# Reshaping a 70-residue minibinder against a DUF6894 domain-containing protein

The target is a DUF6894 domain-containing protein from Alphaproteobacteria; the sequence may be one domain of it.

Target sequence: MGRFYFHLKSAGVVIPDEEGQDLPSLSVAQCEALSSARELLANAIKAGRSELPESFVIADEEGRVLDTIQLATVRPKSLNK

Starting binder: QSPIARARFRLESALELKAIRLSRMYRAGGRYTERLLARIRELLEEADRAESEEELAEVEREFREFRRSL

Predicted complex (target, then binder):
């Protein structure tokens, strides 16, 4: 059991998670982050927002980065323009 | 990108993440969860309507108050 923080990154800006979430393990935190990233991206697209999040950063209470999940990995890759 | 648009993006992203987290935490849903999500939707609409950083800061203050009440 640990407290994990799920920060968003976009265009070099970090949008901090000020609450965190108590979860049993990093593996569970990674699953939660992946699910949340998919939903957040879908919502942003449906809302027609011009800026989209780029990644989730999973951190601990001490600010140590435990993982980074690129939103590109949660949808089909755009190979070319 | 204007400072207002960037502040709005930051605030709206935080609000959306909170909504997702609440939905997952209270899987059964129900009237309580719907009231919480309705409040977040209200805040998102206020952020969309904001025309200044000061107005966005007020929405952020309301969001912090909402979080403390949980």

Everything here is computed: a structure prediction model supplied both the poses and the judgements about binding, and nothing was tested in the lab.

## E54A

The first design changes Glu54, on the binder's helix 3, to alanine. It is predicted to bind about as well as the starting design, which stays the running best. Glu54 has no steady contact with the target, and neither does Ala54. The substitution removes a negative charge and most of a side chain, but at a place where the target isn't within reach, which probably explains why so little changes.

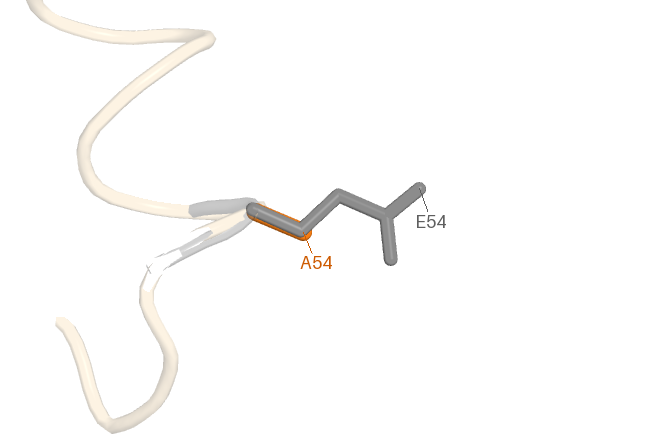
E54A, with the old side chain in gray and the new one in orange; no target residue (these are blue in the close-ups) is near enough to be drawn. Each close-up shows one of several predicted models, with close polar atoms joined by dashes; a bond that most other predictions lack is treated as absent in the text.

## S13M

Here Ser13, in the middle of the binder's helix 1, becomes methionine. This design is predicted to bind better than the starting design, so Met13 is carried forward. Ser13 touches only the target's Ile15. Met13 still packs against Ile15 and also reaches Leu8, Arg49 and Pro53. The likely reason is size and greasiness: a long, nonpolar side chain can cover a largely hydrophobic patch that a small, polar serine leaves mostly bare. There is a cost elsewhere, as the binder's Arg24 loses its packing on Ser35 and its salt bridge with Glu39.

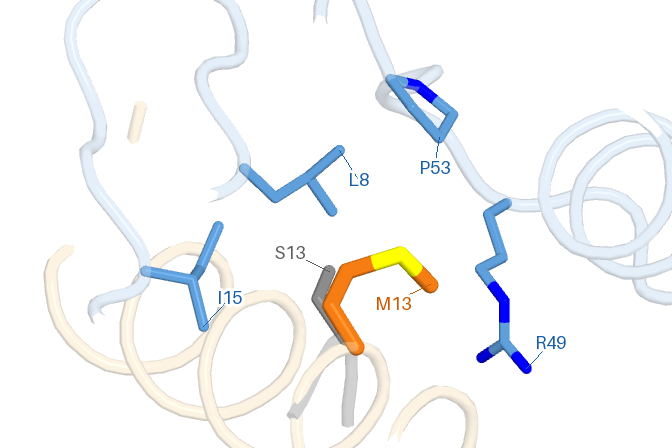
S13M, drawn with the target's Leu8, Ile15, Arg49 and Pro53.

## R67A

Arg67, near the end of the binder's helix 3, is replaced by alanine. By the model, this design is neither more nor less likely to bind than the running best, and arginine stays. Arg67 forms a salt bridge with the target's Glu18, and Ala67 has no steady contact at all. Losing a charge pair without a visible penalty suggests that this one, at the edge of the interface, contributes little. The binder's Arg24 also regains its packing on Ser35, though whether that offsets the loss can't be told from the contacts.

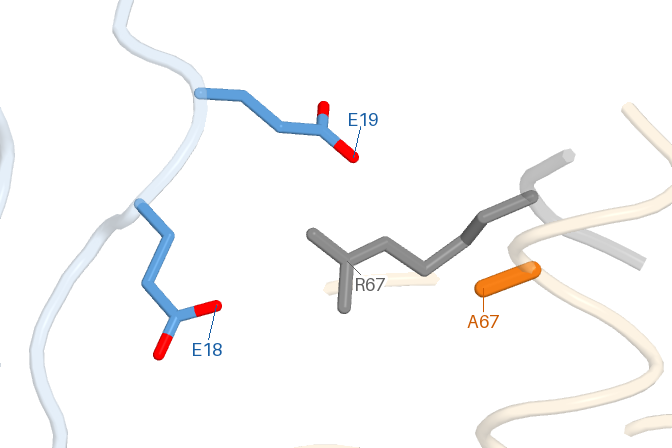
R67A, drawn with the target's Glu18 and Glu19.

## E12Y/I20T

Two residues of helix 1 change together: Glu12 to tyrosine and Ile20 to threonine. The pair is predicted to weaken binding, and neither substitution is kept. Glu12 packs on the target's Arg49 and forms a salt bridge with it; Tyr12 keeps the packing but, having no charge, loses the salt bridge. Ile20 packs on Ser36, Glu39 and Leu40. Thr20 gains a hydrogen bond to Glu39 but no longer touches Leu40, as might be expected of a smaller, more polar side chain. Either loss could be responsible, and this design can't separate them.

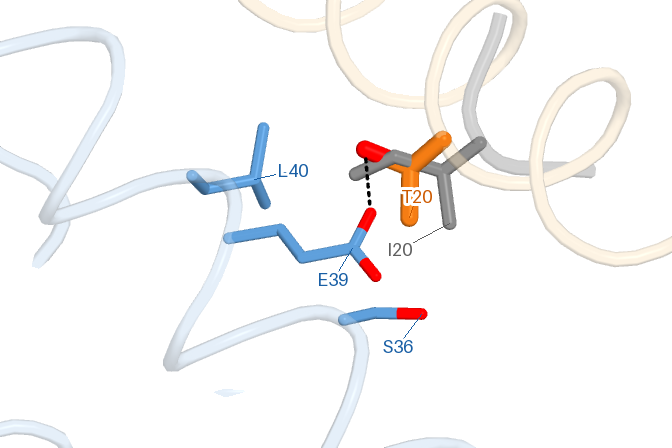
I20T, drawn with the target's Ser36, Glu39 and Leu40.

## Q1M

Gln1, in the loop at the start of the binder, becomes methionine. The design is computed to be neutral, and glutamine stays. In the running best, Gln1 makes only slight contact with the target's Glu51, while Met1 packs against it more firmly. Arg24 also picks up packing on Ser35. More contact brings no predicted gain here, perhaps because a nonpolar side chain has little to win from a charged glutamate.

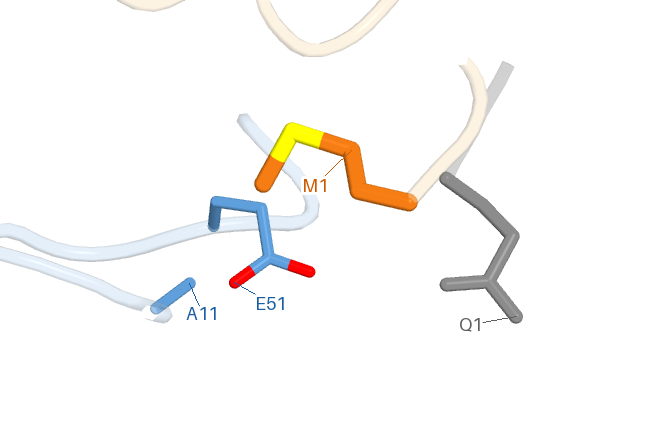
Q1M, drawn with the target's Ala11 and Glu51.

## R24Y

This design swaps Arg24, toward the end of helix 1, for tyrosine. It is expected to be a weaker binder than the running best, so arginine remains. Arg24 forms a salt bridge with the target's Glu32 and a hydrogen bond to Ser36. Tyr24 packs on Glu32 and Ser35 and makes a hydrogen bond to the backbone of Ser36, but it has no positive charge with which to answer Glu32. Trading that polar pairing for plain packing is a plausible reason for the drop. Two contacts farther along the helix also go: Arg6 with Val13 and Glu16 with Leu40.

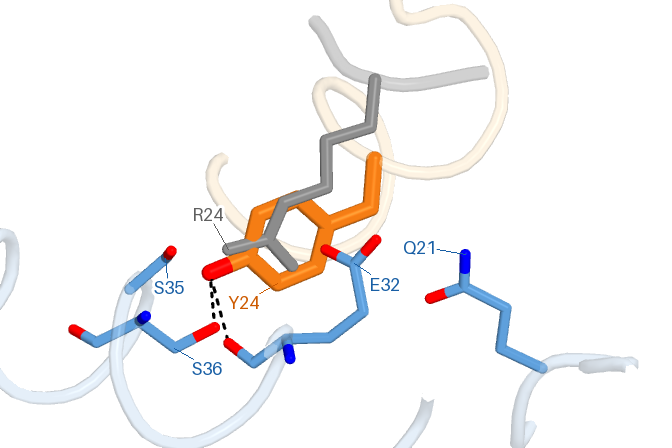
R24Y, drawn with the target's Gln21, Glu32, Ser35 and Ser36.

## E16K

Glu16, at the center of helix 1, is changed to lysine, which reverses its charge. The model computes this to be unfavorable, and glutamate stays. Glu16 does three things in the running best: it packs on the target's Leu40, hydrogen-bonds to Asn43 and forms a salt bridge with Arg49. Lys16 keeps only the packing on Leu40. The probable cause is simple electrostatics, since a positive lysine is poorly suited to a site beside a positive arginine.

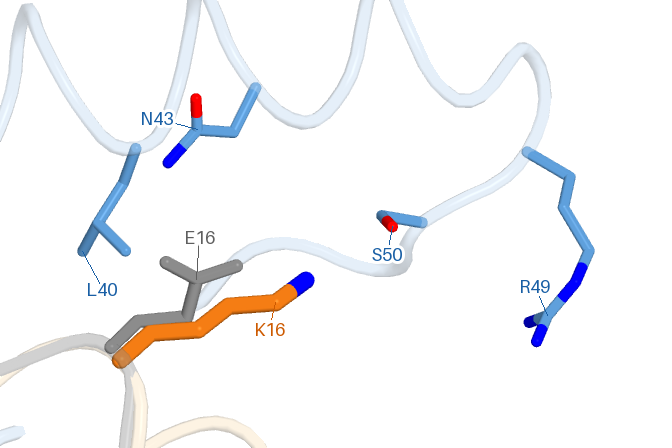
E16K, drawn with the target's Leu40, Asn43, Arg49 and Ser50.

## I20P

Ile20 comes up again, this time alone and changed to proline. The design is predicted to bind far worse than the running best, and isoleucine is retained. Ile20 packs on the target's Ser36, Glu39 and Leu40. With Pro20 the model no longer settles on a dependable placement of the binder, so there are no new contacts to compare. Proline is known to disrupt helices when placed inside them, and damage to helix 1, which carries most of the interface, is the likeliest explanation.

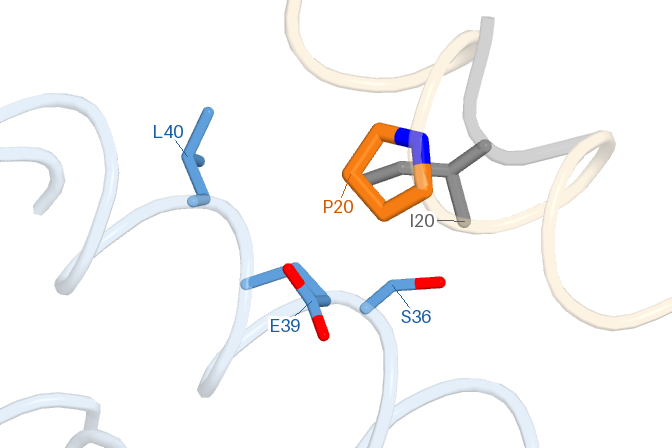
I20P, drawn with the target's Ser36, Glu39 and Leu40.

## E16F

Glu16 is now replaced by phenylalanine, which is large, aromatic and uncharged. Predicted binding falls sharply, and glutamate stays in the running best. The old side chain's contacts are those described for E16K: Leu40, Asn43 and Arg49. The model gives no trustworthy pose for Phe16, so its contacts can't be read. What can be said is that phenylalanine cannot form a salt bridge with Arg49, and that loss probably matters here as it may for lysine.

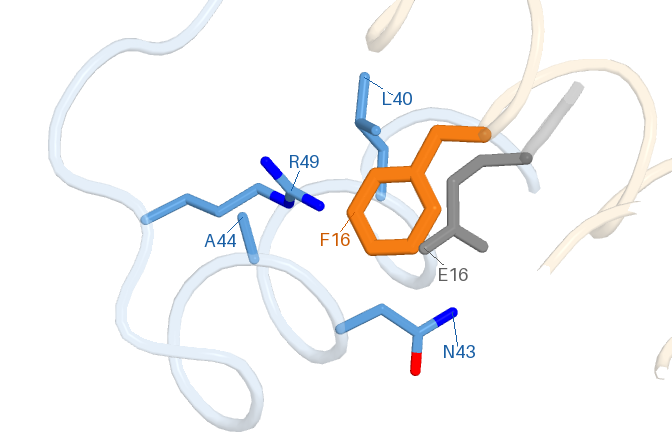
E16F, drawn with the target's Leu40, Asn43, Ala44 and Arg49.

## F9Y

Phe9, in the first half of helix 1, becomes tyrosine, a change that adds one hydroxyl group to the ring. The model rates this design level with the running best, and phenylalanine stays. Phe9 packs on the target's Ser10, Glu51 and Leu52. Tyr9 holds on to Ser10 and Glu51 and adds hydrogen bonds to Ser10 and to the backbone of Glu51, but gives up Leu52. Elsewhere Glu16 loses its contacts with Leu40 and Asn43, and Arg24 its hydrogen bond to Ser36. Keeping the aromatic ring may be what keeps the prediction steady.

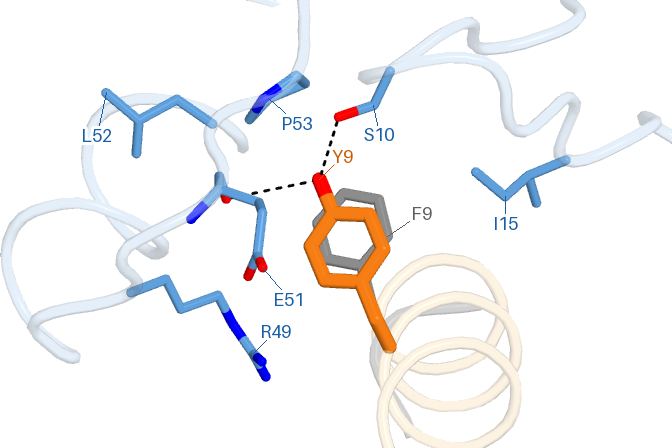
F9Y, drawn with the target's Ser10, Ile15, Arg49, Glu51, Leu52 and Pro53.

## R24Q

Arg24 is changed once more, now to glutamine, which is polar but uncharged. This design is predicted to do about as well as the running best, and arginine is kept. Gln24 replaces the salt bridge to the target's Glu32 with a hydrogen bond and keeps the one to Ser36. Set beside tyrosine, this suggests that a polar partner for Glu32 matters more than a full positive charge. The neighborhood also shifts: Arg27 gains a salt bridge with Glu32, Arg21 gains a hydrogen bond to the backbone of Gly20, and Arg10 loses its packing on Ile15.

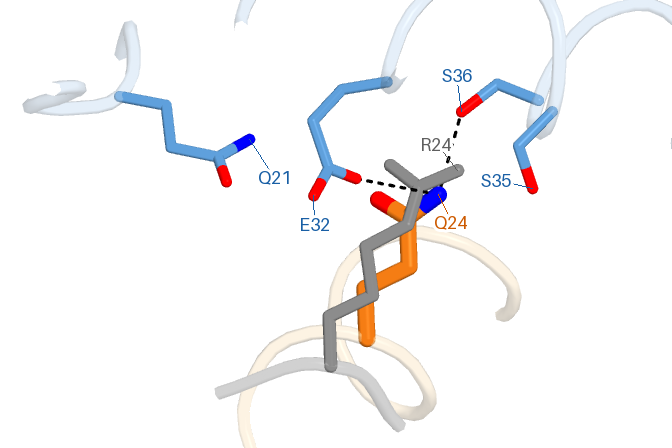
R24Q, drawn with the target's Gln21, Glu32, Ser35 and Ser36.

## E16L

Position 16 is tried with leucine, which is nonpolar and closer to glutamate in size than phenylalanine is. It is computed to be strongly unfavorable, and glutamate stays. Leucine might seem a natural partner for the target's Leu40, yet the model finds no pose it can stand behind. Like lysine and phenylalanine, leucine lacks the negative charge that pairs with Arg49, and that shared loss is the most economical explanation for all three results.

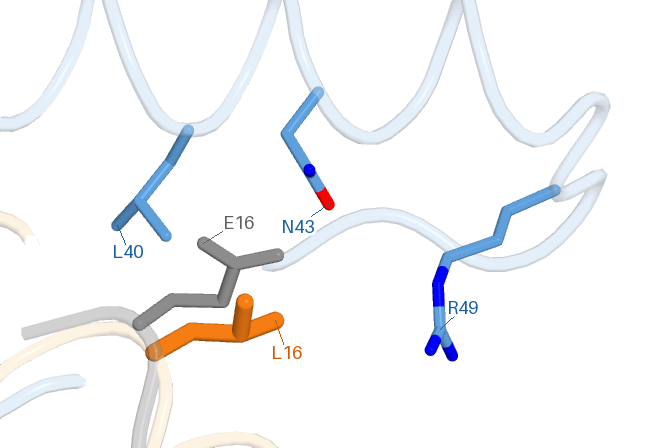
E16L, drawn with the target's Leu40, Asn43 and Arg49.

## F9V

Phe9 is cut back to valine, which is still nonpolar but much smaller and has no ring. The design is less likely to bind than the running best, by the model, and phenylalanine is kept. Phe9 packs on the target's Ser10, Glu51 and Leu52; for Val9 the pose is too uncertain to list contacts. Valine is probably too small to fill the space that the aromatic ring occupies.

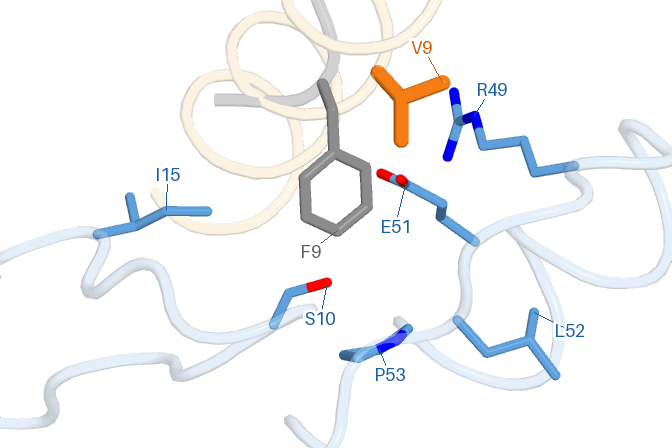
F9V, drawn with the target's Ser10, Ile15, Arg49, Glu51, Leu52 and Pro53.

## A14R

Ala14, next to Met13 on helix 1, becomes arginine. This design is predicted to strengthen binding relative to the running best, and Arg14 is carried forward with Met13. Ala14 only grazes the target's Ile15. Arg14 packs on Ile15 properly and forms a salt bridge with Glu18. A long, positively charged side chain plausibly suits this spot because the target offers an acidic residue there. Arg6 loses its packing on Val13 and Glu16 its packing on Leu40, but the prediction improves all the same.

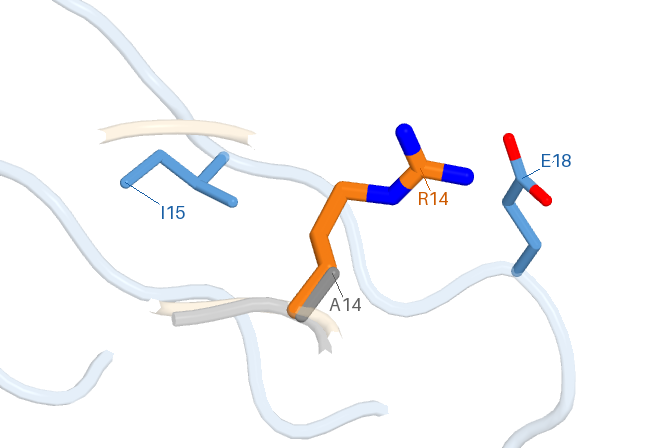
A14R, drawn with the target's Ile15 and Glu18.

## R10E

Arg10, on helix 1 beside Phe9, is changed to glutamate, reversing its charge. The model sees no real difference from the running best, and arginine stays. Arg10 packs on the target's Ile15, and so does Glu10. Neither pairs with a charged target residue, which may be why the sign of the charge seems not to matter.

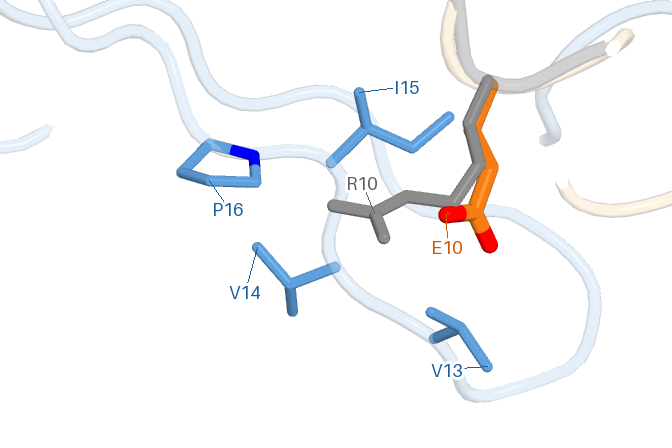
R10E, drawn with the target's Val13, Val14, Ile15 and Pro16.

## F9M/L17F

Two nonpolar residues of helix 1 change together: Phe9 to methionine and Leu17 to phenylalanine. The pair is expected to be a much weaker binder than the running best, and both are dropped. Phe9 now packs on the target's Ser10, Ile15, Glu51, Leu52 and Pro53, while Met9 touches only Arg49. Phe17, by contrast, keeps Leu17's packing on Leu40 and Phe56 and adds Leu8. The contacts point toward the loss at position 9, although the design doesn't isolate it. Arg10, Glu12 and Met13 each lose a contact too, while Arg21 gains several.

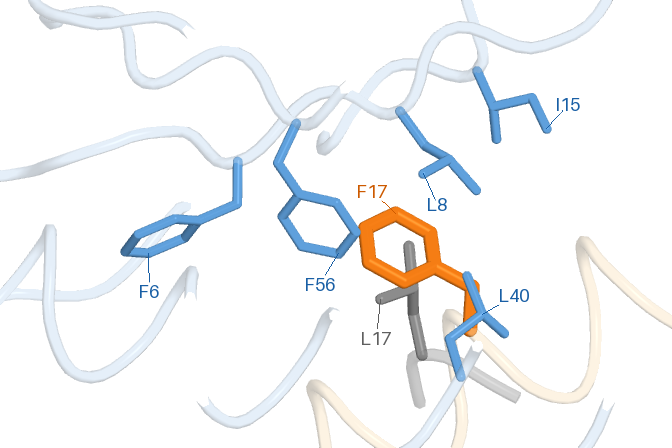
L17F, drawn with the target's Phe6, Leu8, Ile15, Leu40 and Phe56.

## F9S/R21Q

Phe9 becomes serine and, farther along helix 1, Arg21 becomes glutamine. Predicted binding is far worse than for the running best, and neither substitution is kept. Ser9 retains only Glu51 of the five target residues that Phe9 packs on. Arg21 has a salt bridge with Asp17 and packs on Gln21; Gln21 of the binder, now uncharged, makes only faint contact with Phe6, Asp17 and the target's own Gln21. A small polar residue in place of a ring and a lost charge pair could each contribute, in shares that can't be known.

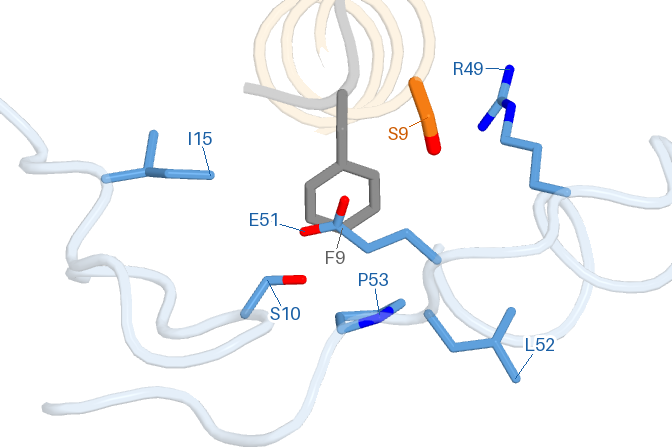
F9S, drawn with the target's Ser10, Ile15, Arg49, Glu51, Leu52 and Pro53.

## L17M/A19G

Leu17 becomes methionine and Ala19 becomes glycine, both on helix 1. This design is predicted to bind better than the running best, and both substitutions are carried forward. Met17 keeps the packing on the target's Leu40 and Phe56 and adds Ser36, perhaps because its side chain is longer and more flexible. Position 19 has no steady target contact before or after, so the contacts don't show whether glycine helps, hurts or does nothing. Glu16 regains its packing on Leu40, while Glu12 and Met13 lose packing on Arg49, and Arg21 loses its packing on Gln21.

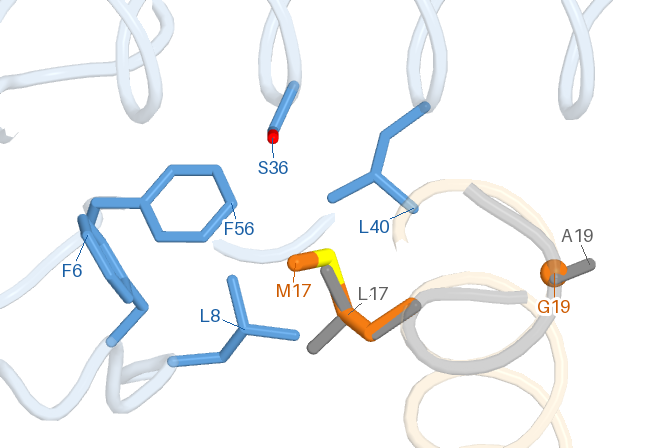
L17M/A19G, drawn with the target's Phe6, Leu8, Ser36, Leu40 and Phe56.

## R10E/A28P

R10E returns, joined by a change of Ala28 to proline in the loop after helix 1. The design is computed to be on a par with the running best, and neither substitution is adopted. Glu10 packs on the target's Ile15 just as Arg10 does, and position 28 touches nothing steadily with either residue. Proline is generally easier to accommodate in a loop than inside a helix, which fits the lack of harm. A few contacts of Met13, Glu16, Met17 and Arg24 rearrange with no clear net effect.

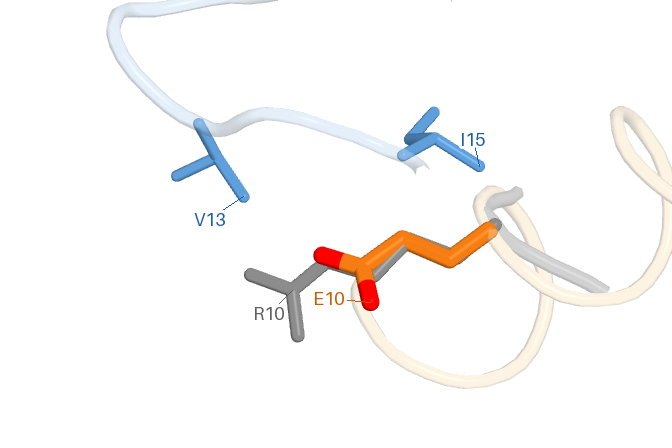
R10E, drawn with the target's Val13 and Ile15.

## The final design

The overall best is the design carrying S13M, A14R, L17M and A19G. It is predicted to bind far better than the starting design, and the model is confident in its pose.

Final binder: QSPIARARFRLEMRLEMKGIRLSRMYRAGGRYTERLLARIRELLEEADRAESEEELAEVEREFREFRRSL

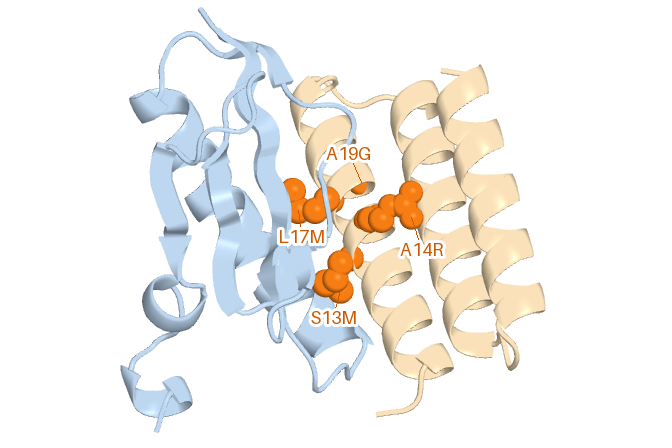
The whole final complex, with the target in pale blue, the binder in pale orange and the side chains that differ from the start as orange spheres.

## What this target wants from a binder

The predictions favor a binder that lays one helix across the target, with nonpolar side chains at its center and charges matched to the target's own. In this binder, helix 1 carries nearly all of the interface.

Position 9 favors an aromatic residue, which packs among the target's Ser10, Ile15, Glu51, Leu52 and Pro53. Phenylalanine and tyrosine are predicted to be equivalent, and valine is worse. Methionine and serine appear only in pairs that fare much worse, so their own share is less certain. Position 13 favors a long nonpolar side chain over a small polar one, to cover Leu8, Ile15 and Pro53. Position 17 also calls for a nonpolar residue, against Leu40 and Phe56. Methionine does well there, but it arrived together with A19G, so its credit is provisional.

Position 16 favors glutamate, facing Arg49 and Asn43; every replacement tried, whether positive, aromatic or aliphatic, is predicted to be worse. Position 14 favors arginine over alanine, within reach of Ile15 and the acidic Glu18. Position 24 favors a polar side chain that can bond with Glu32 and Ser36: arginine and glutamine are predicted to do equally well, and tyrosine worse. Glutamate at 12 and arginine at 21 pair with Arg49 and Asp17, but both were changed only alongside other residues, so their importance is likely rather than shown.

Position 20 is best left as isoleucine, packed near Leu40. Proline there is the thing to avoid most clearly, and threonine is doubtful because it was tried only with E12Y. Positions 1, 10, 54 and 67 tolerate the substitutions tried, which makes them reasonable places to change for other reasons, such as solubility, at little predicted cost to binding.